Interviewer: The target is a phage protein from the Bacillus cereus group: MERQMDLREVKKKINESRVSKLQVELFNWNGDEDESGFDLMVNLLDSDGDLIKDMVVIEYKQEEEKQAQAEAKKIHKKLSEHYTWMEVKYTETHE

The starting nanobody, numbered sequentially along its chain, is: QVQLVESGGGLVRPGGSLRLSCAASGSKNRLSLIGWYRQAPGKQRELVARITVDDSPYYADSVKGRFTISRDNAKNAVYLQMNSLKPEDTAVYYCNAYPVFESSDSYWGQGTQVTVSS

Folding the sequences together gives this model.
């Protein structure tokens, strides 16, 4: 894995924005098999449902699927517990 | 409804350059992971490059250093600058985008042909 942001940085970006909804997304992209992997993303949306920012938090290799899923669910839980007034959706997207 | 329209394909000699464009219309403010895929005859479709709204690019190893993806939010366009083209880059290039927050179906353009030949 390669972490791009820690959770404190993620919360800072959320708090600096006019966010009304959050999405924690685990995106499985398929390039050539050697380039496949997962992006753990946090997407920030406004009250109209328009995308403010899509942040890549952690990059995982294809063989790290279980680790990626566990971390994405953990981040979703932590953000849901912190931002109780807004919808925080969890999504797994496969290319 | 979202429509993706590619342009900029054509015939070019090895070592040449092309710039592909992908224009999105409709509910474009709800799209993430806009990118380029390609498919050569007899091969599976493969990721070439993608970019987030936050301007974070990702490239397949086969194109790193030669191709550059970029986004112009004012024009609602995503570009693929292709330099140092090789015959192996010959393919139909497709634009693809994923809606945020909604279900997982992505949008595809109709494709633009790139041919690298002497």
């Amino acid at each position: 894995m390669e972490r791009q942001m820690d959770l404190r940085e993620v919360k800072k970006k959320i708090n600096e924005s006019r966010v009304s909804k959050l999405q924690v997304e685990l995106f499985n992209w398929n390039g050539d098999e050697d380039e496949s992997g997962f992006d753990l993303m946090v997407n920030l949306l406004d009250s109209d449902g328009d995308l403010i920012k899509d942040m890549v938090v952690i990059e995982y290799k294809q063989e790290e699927e279980k680790q990626a899923q566990a971390e994405a669910k953990k981040i979703h839980k932590k953000l849901s517990e912190h931002y109780t007034w807004m919808e925080v959706k969890y999504t797994e997207t496969h290319e | 409804q979202v429509q993706l329209v590619e342009s900029g394909g054509g015939l070019v000699r090895p070592g040449g350059s092309l710039r592909l464009s992908c224009a999105a219309s409709g509910s474009k403010n709800r799209l993430s992971l806009i990118g380029w895929y390609r498919q050569a005859p007899g091969k599976q479709r493969e990721l070439v490059a993608r970019i987030t709204v936050d301007d974070s690019p990702y490239y397949a190893d086969s194109v790193k250093g030669r191709f550059t993806i970029s986004r112009d939010n004012a024009k609602n366009a995503v570009y693929l600058q292709m330099n140092s083209l090789k015959p192996e880059d010959t393919a139909v290039y497709y634009c693809n985008a994923y809606p945020v927050f909604e279900s997982s179906d992505s949008y595809w353009g109709q494709g633009t042909q790139v041919t690298v030949s002497s």

Designer: All structures and binding effects here come from computation, not measurement.

Interviewer: What does Arg30Ile do in the binder's CDR1?

Designer: It gives a poorer predicted binder, with no reliable pose. Arg30 forms a salt bridge with target Asp50, hydrogen-bonds to the Asp48 backbone and rests against Gly49. Isoleucine's side chain can supply neither polar interaction.

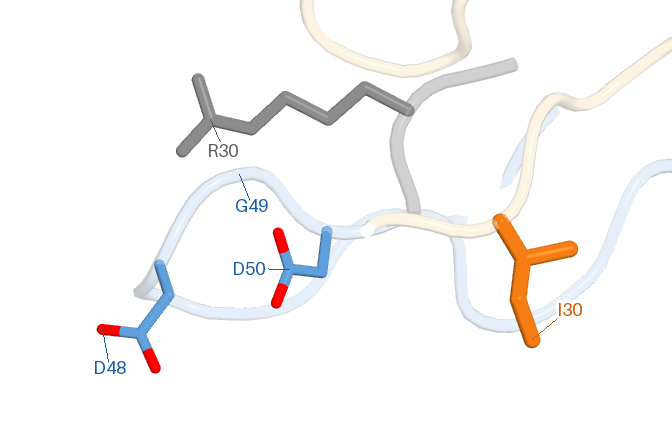
Arg30Ile overlaid on the earlier pose near target Asp48, Gly49 and Asp50, with the old side chain gray, the new one orange and target residues blue. Dashes in these pictures mark polar contacts in a single prediction; the text counts only contacts that most of the models share.

Interviewer: And Tyr98Phe, in CDR3?

Designer: The modelled interface deteriorates, and the binder's placement becomes uncertain. Tyr98 lies against target Phe27 and Thr93. Phenylalanine keeps the ring and drops only the hydroxyl, so those contacts don't explain the loss.

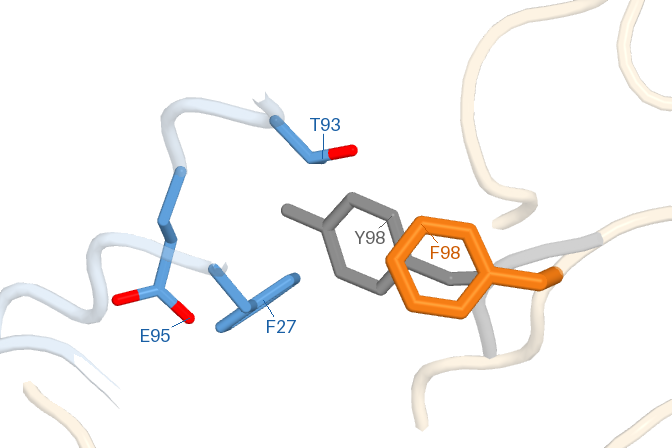
Tyr98Phe overlaid on the earlier pose, beside target Phe27, Thr93 and Glu95.

Interviewer: What about Leu33Ile, in CDR1?

Designer: It is predicted to be harmful, leaving no dependable pose. Leu33 sits on target Phe27 and Met41. Isoleucine is similarly hydrophobic but branches nearer the backbone, which may fit this patch less well.

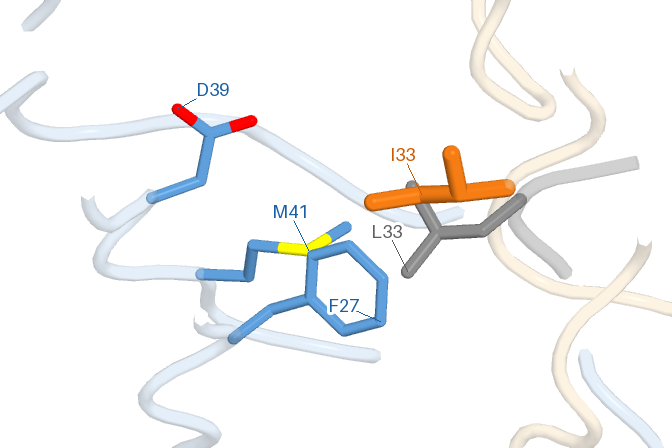
Leu33Ile near target Phe27, Asp39 and Met41.

Interviewer: How does Phe101Pro fare in CDR3?

Designer: It is inferior by the score, and its pose is unresolved. Phe101 contacts target Lys21, Gln23, Leu45, Glu87 and Lys89, with backbone hydrogen bonds to Gln23 and Lys89. Proline lacks both the broad ring and a backbone NH, so packing and bonding could both suffer.

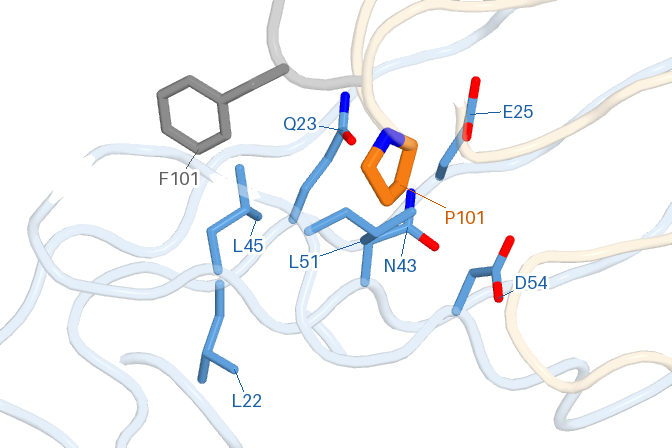
Phe101Pro overlaid on the earlier pose, with target residues including Leu22, Gln23 and Leu45.

Interviewer: And Phe101Leu?

Designer: This is also a poorer predicted binder, without a trustworthy pose. Leucine keeps the backbone NH and the hydrophobic character, suggesting that the ring's size and flatness matter.

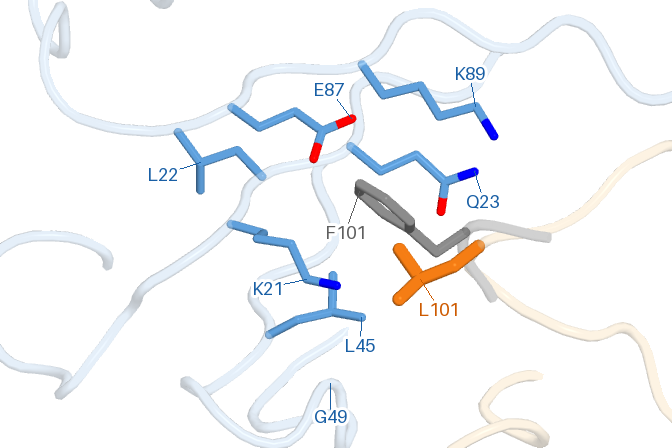
Phe101Leu overlaid on the earlier pose, with target residues including Lys21, Gln23, Leu45 and Lys89.

Interviewer: What happens with Leu31Tyr, in CDR1?

Designer: It is predicted to be damaging, and the docking is uncertain. Leu31 only grazes target Leu51, so the contacts offer little explanation.

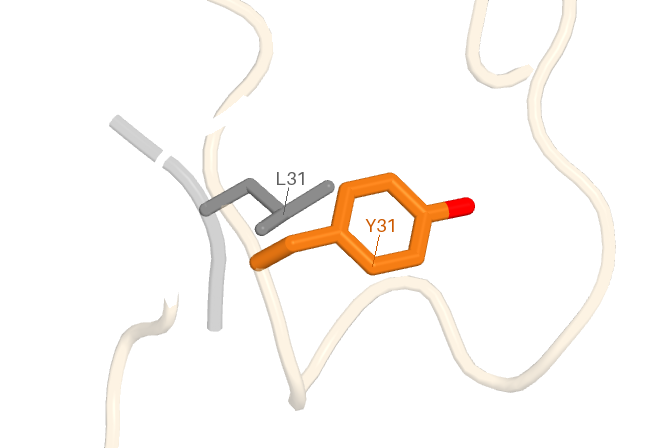
Leu31Tyr overlaid on the earlier pose, with no target residue close enough to draw.

Interviewer: How about Tyr58Asp, in CDR2?

Designer: The modelled interface deteriorates, with no convincing pose. Tyr58 leans on target Trp29. Aspartate is short and brings negative charge toward an acidic surface, which probably repels it.

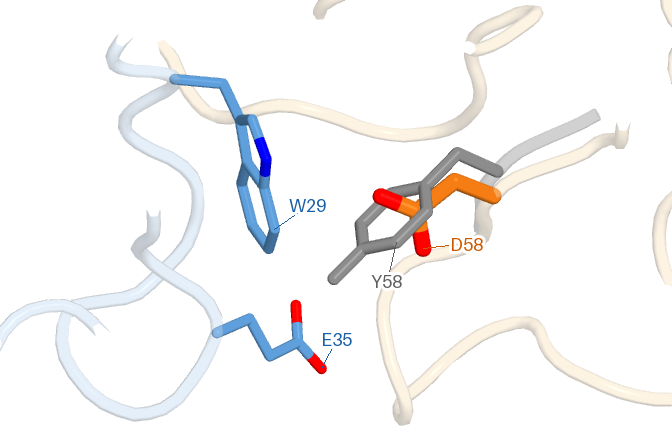
Tyr58Asp overlaid on the earlier pose, near target Trp29 and Glu35.

Interviewer: And Arg50Gly, also in CDR2?

Designer: That is predicted to be harmful, and no clear pose emerges. Arg50 lies against target Trp29 and forms a salt bridge with Asp39. Glycine has no side chain for either job.

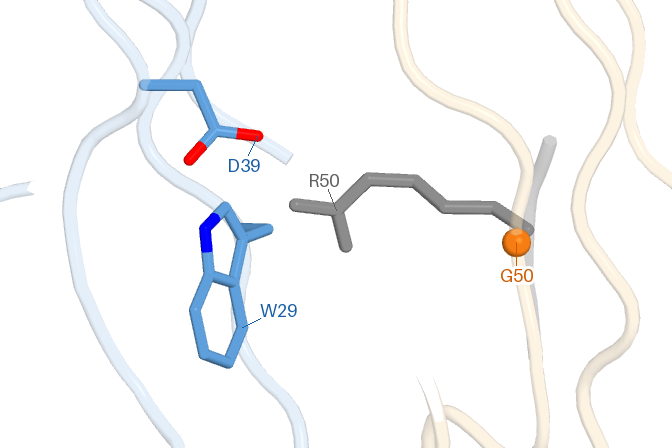
Arg50Gly overlaid on the earlier pose, by target Trp29 and Asp39.

Interviewer: What does Tyr58Lys do?

Designer: It gives a better predicted binder and becomes the running best. Lysine keeps the contact with target Trp29 and adds a salt bridge to Glu59. Together with the aspartate result, this suggests that the site favors a long, positive side chain.

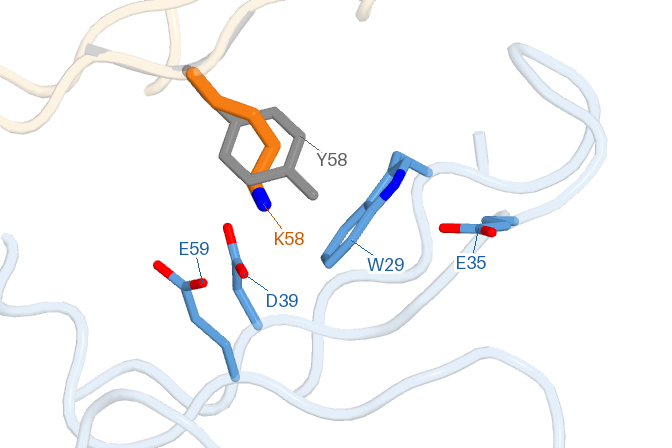
Tyr58Lys among target Trp29, Glu35, Asp39 and Glu59.

Interviewer: With Lys58 in place, what about Phe101Lys?

Designer: It is far inferior by the score, with no reliable pose. The ring's broad packing is given up, and a positive charge near target Lys21 and Lys89 may compound the loss.

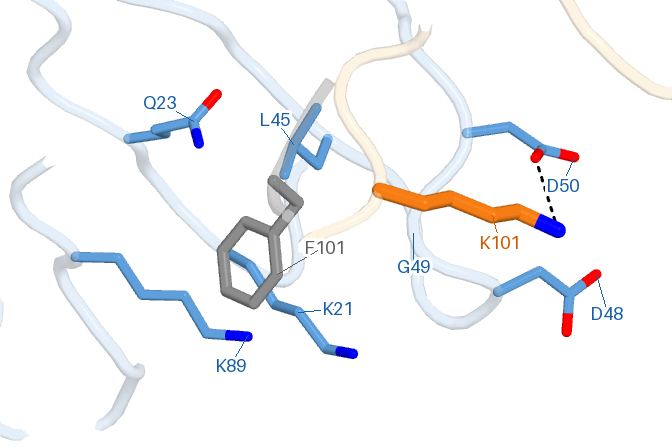
Phe101Lys with target residues including Lys21, Gln23, Leu45 and Lys89.

Interviewer: And Leu33Ile on this background?

Designer: It is predicted to be very damaging, again with uncertain placement. As before, isoleucine's shape seems a poor substitute for leucine's against target Phe27 and Met41.

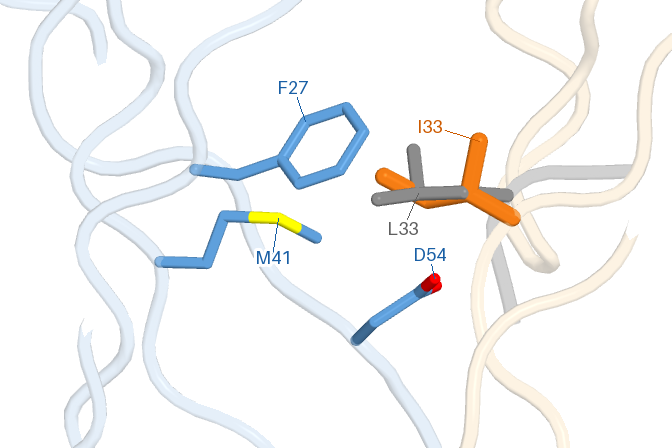
Leu33Ile near target Phe27, Met41 and Asp54.

Interviewer: How does Glu102Ser fare in CDR3?

Designer: It makes a poorer predicted binder. Both side chains merely brush target Lys89, so the contacts don't account for it, though a longer-range charge attraction may be lost.

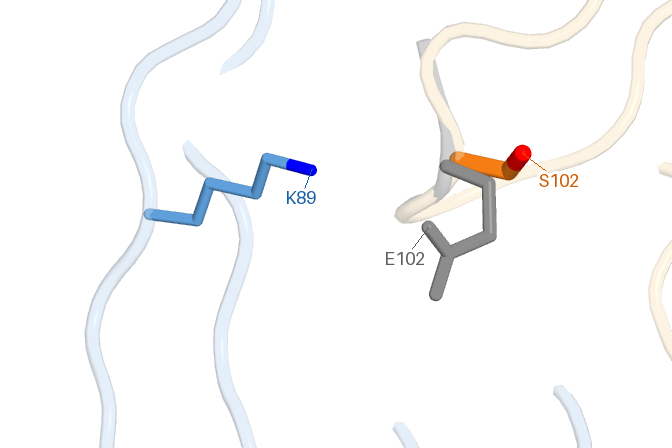
Glu102Ser beside target Lys89.

Interviewer: What about Arg30Leu?

Designer: The modelled interface deteriorates sharply, and the pose is in doubt. In the running best, Arg30 bonds to the backbones of target Asp48 and Gly49 and pairs with Asp50. The isoleucine and leucine results both suggest that this acidic loop needs a charged hydrogen-bond donor.

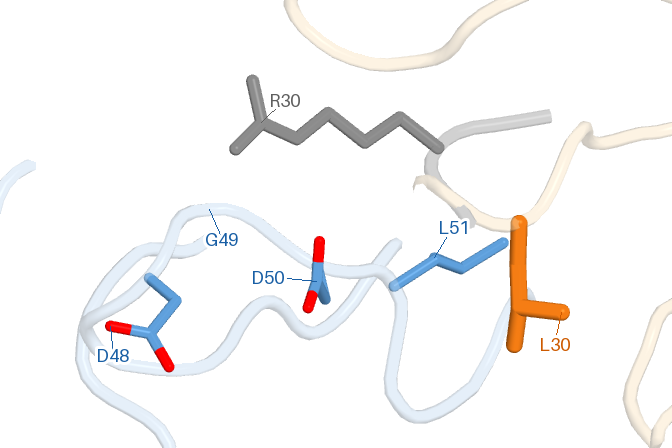
Arg30Leu by target Asp48, Gly49, Asp50 and Leu51.

Interviewer: And Val53Tyr, in CDR2?

Designer: It is predicted to be advantageous and joins the running best. Valine touches target Leu51 and Asp54, while tyrosine lies on Leu51 and Ile52, keeping the backbone hydrogen bond to Asp54. The added hydrophobic contact seems to outweigh the costs: binder Ser32 and Thr52 lose their packing on target Asp54, and binder Glu46 comes close to the like-charged target Asp32.

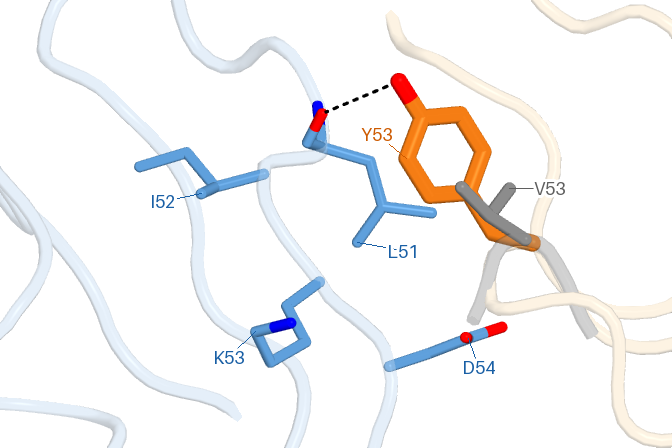
Val53Tyr along target Leu51, Ile52, Lys53 and Asp54.

Interviewer: What does Ser56Tyr do in the same loop?

Designer: The modelled interface improves greatly, and this variant is the new running best. Serine has no consistent target contact. Tyrosine reaches target Gln4, Val56 and Glu59 and hydrogen-bonds to Glu59, so ring and hydroxyl both appear useful. Binder Ser32 also regains its packing on target Asp54.

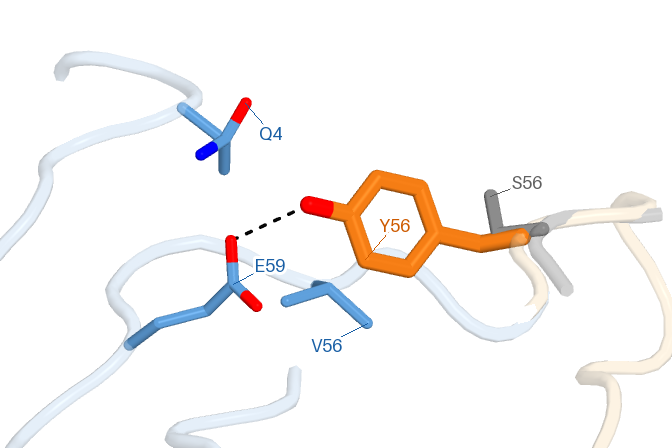
Ser56Tyr with target Gln4, Val56 and Glu59.

Interviewer: And Asp54Phe, in the binder's CDR2?

Designer: It is a much poorer predicted binder. The aspartate lies against target Lys53, though also near the target's own Asp54. Phenylalanine removes that repulsion, keeps the backbone hydrogen bond and touches target Ile52 and Lys53, but binder Tyr53 loses its contact with Ile52. The rings may compete for space, and losing the negative charge beside Lys53 probably hurts too.

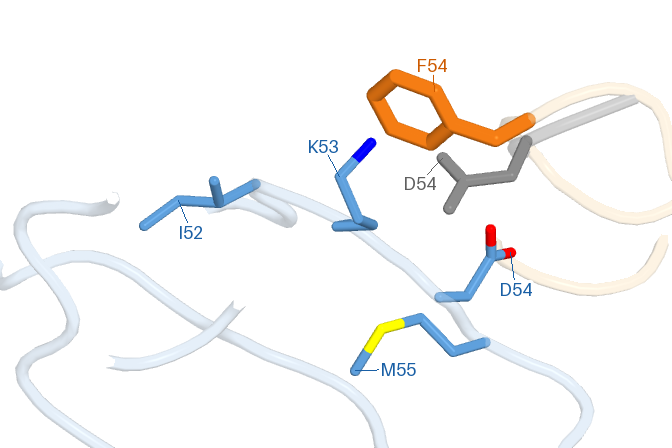
Binder Asp54Phe beside target Ile52, Lys53, Asp54 and Met55.

Interviewer: How about Leu33Phe?

Designer: It is superior by the score and is carried forward. Leucine here touches target Phe27, Trp29 and Met41, and phenylalanine extends that to Asp39. Binder Tyr98 gains contact with target Trp29 and binder Arg30 bonds to the Gly49 backbone, while binder Val100 loses touch with target Leu45. A flat ring plausibly fills this aromatic patch better than leucine or isoleucine.

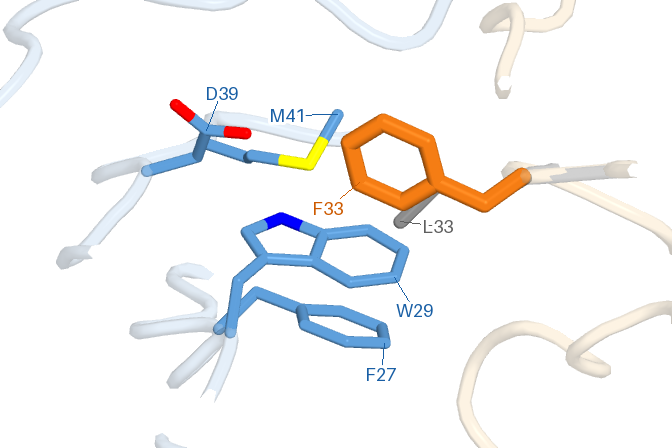
Leu33Phe against target Phe27, Trp29, Asp39 and Met41.

Interviewer: And Val100Ile, in CDR3?

Designer: It is predicted to be harmful, so valine stays. Isoleucine keeps the contact with target Leu51 and adds Leu45, while binder Tyr56 picks up packing and a hydrogen bond with target Gln4. However, binder Arg30 loses its hold on target Gly49, and binder Ser32 its packing on target Asp54. The extra bulk may nudge CDR1 out of place.

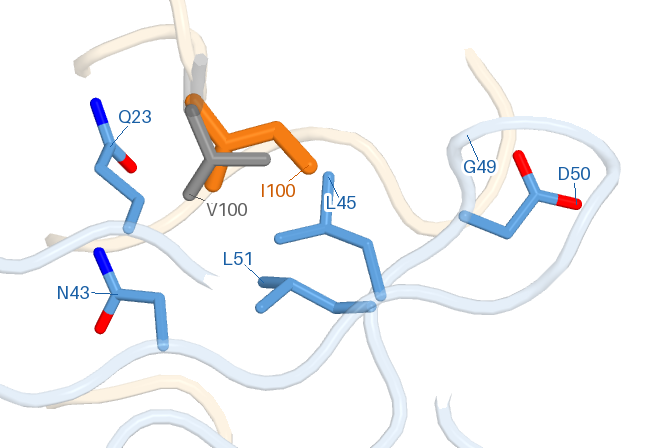
Val100Ile with target residues including Leu45, Gly49 and Leu51.

Interviewer: Which design is best overall?

Designer: The one combining Leu33Phe, Val53Tyr, Ser56Tyr and Tyr58Lys. It is a far better predicted binder than the start, with a confidently modelled interface.

Its sequence is: QVQLVESGGGLVRPGGSLRLSCAASGSKNRLSFIGWYRQAPGKQRELVARITYDDYPKYADSVKGRFTISRDNAKNAVYLQMNSLKPEDTAVYYCNAYPVFESSDSYWGQGTQVTVSS

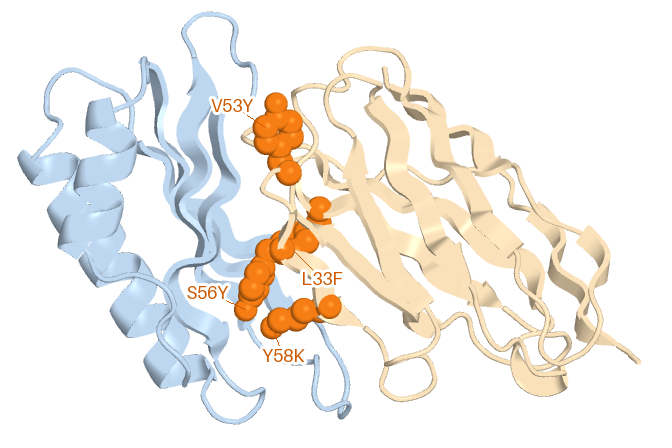
The final complex, with the target pale blue, the binder pale orange and the side chains that differ from the start as orange spheres.

Interviewer: What does this target want from a binder?

Designer: The predictions favor aromatic rings on its exposed strands: binder Phe33 and Tyr98 on the target's Phe27 and Trp29 patch, Phe101 by target Gln23 and Leu45, Tyr53 on target Leu51 and Ile52, and Tyr56 on target Val56 and Glu59.

They also favor matched charges: binder Arg30 at target Asp50, Arg50 at target Asp39, Lys58 at target Asp39 and Glu59, and binder Asp54 at target Lys53.

They disfavor removing either arginine, an acid at binder position 58, isoleucine at 33, and replacing Phe101 with proline, leucine or lysine. Tyr98 and Glu102 are better kept, for less clear reasons. Added bulk at binder positions 31, 54 and 100 is predicted to hurt, even where it makes new contacts.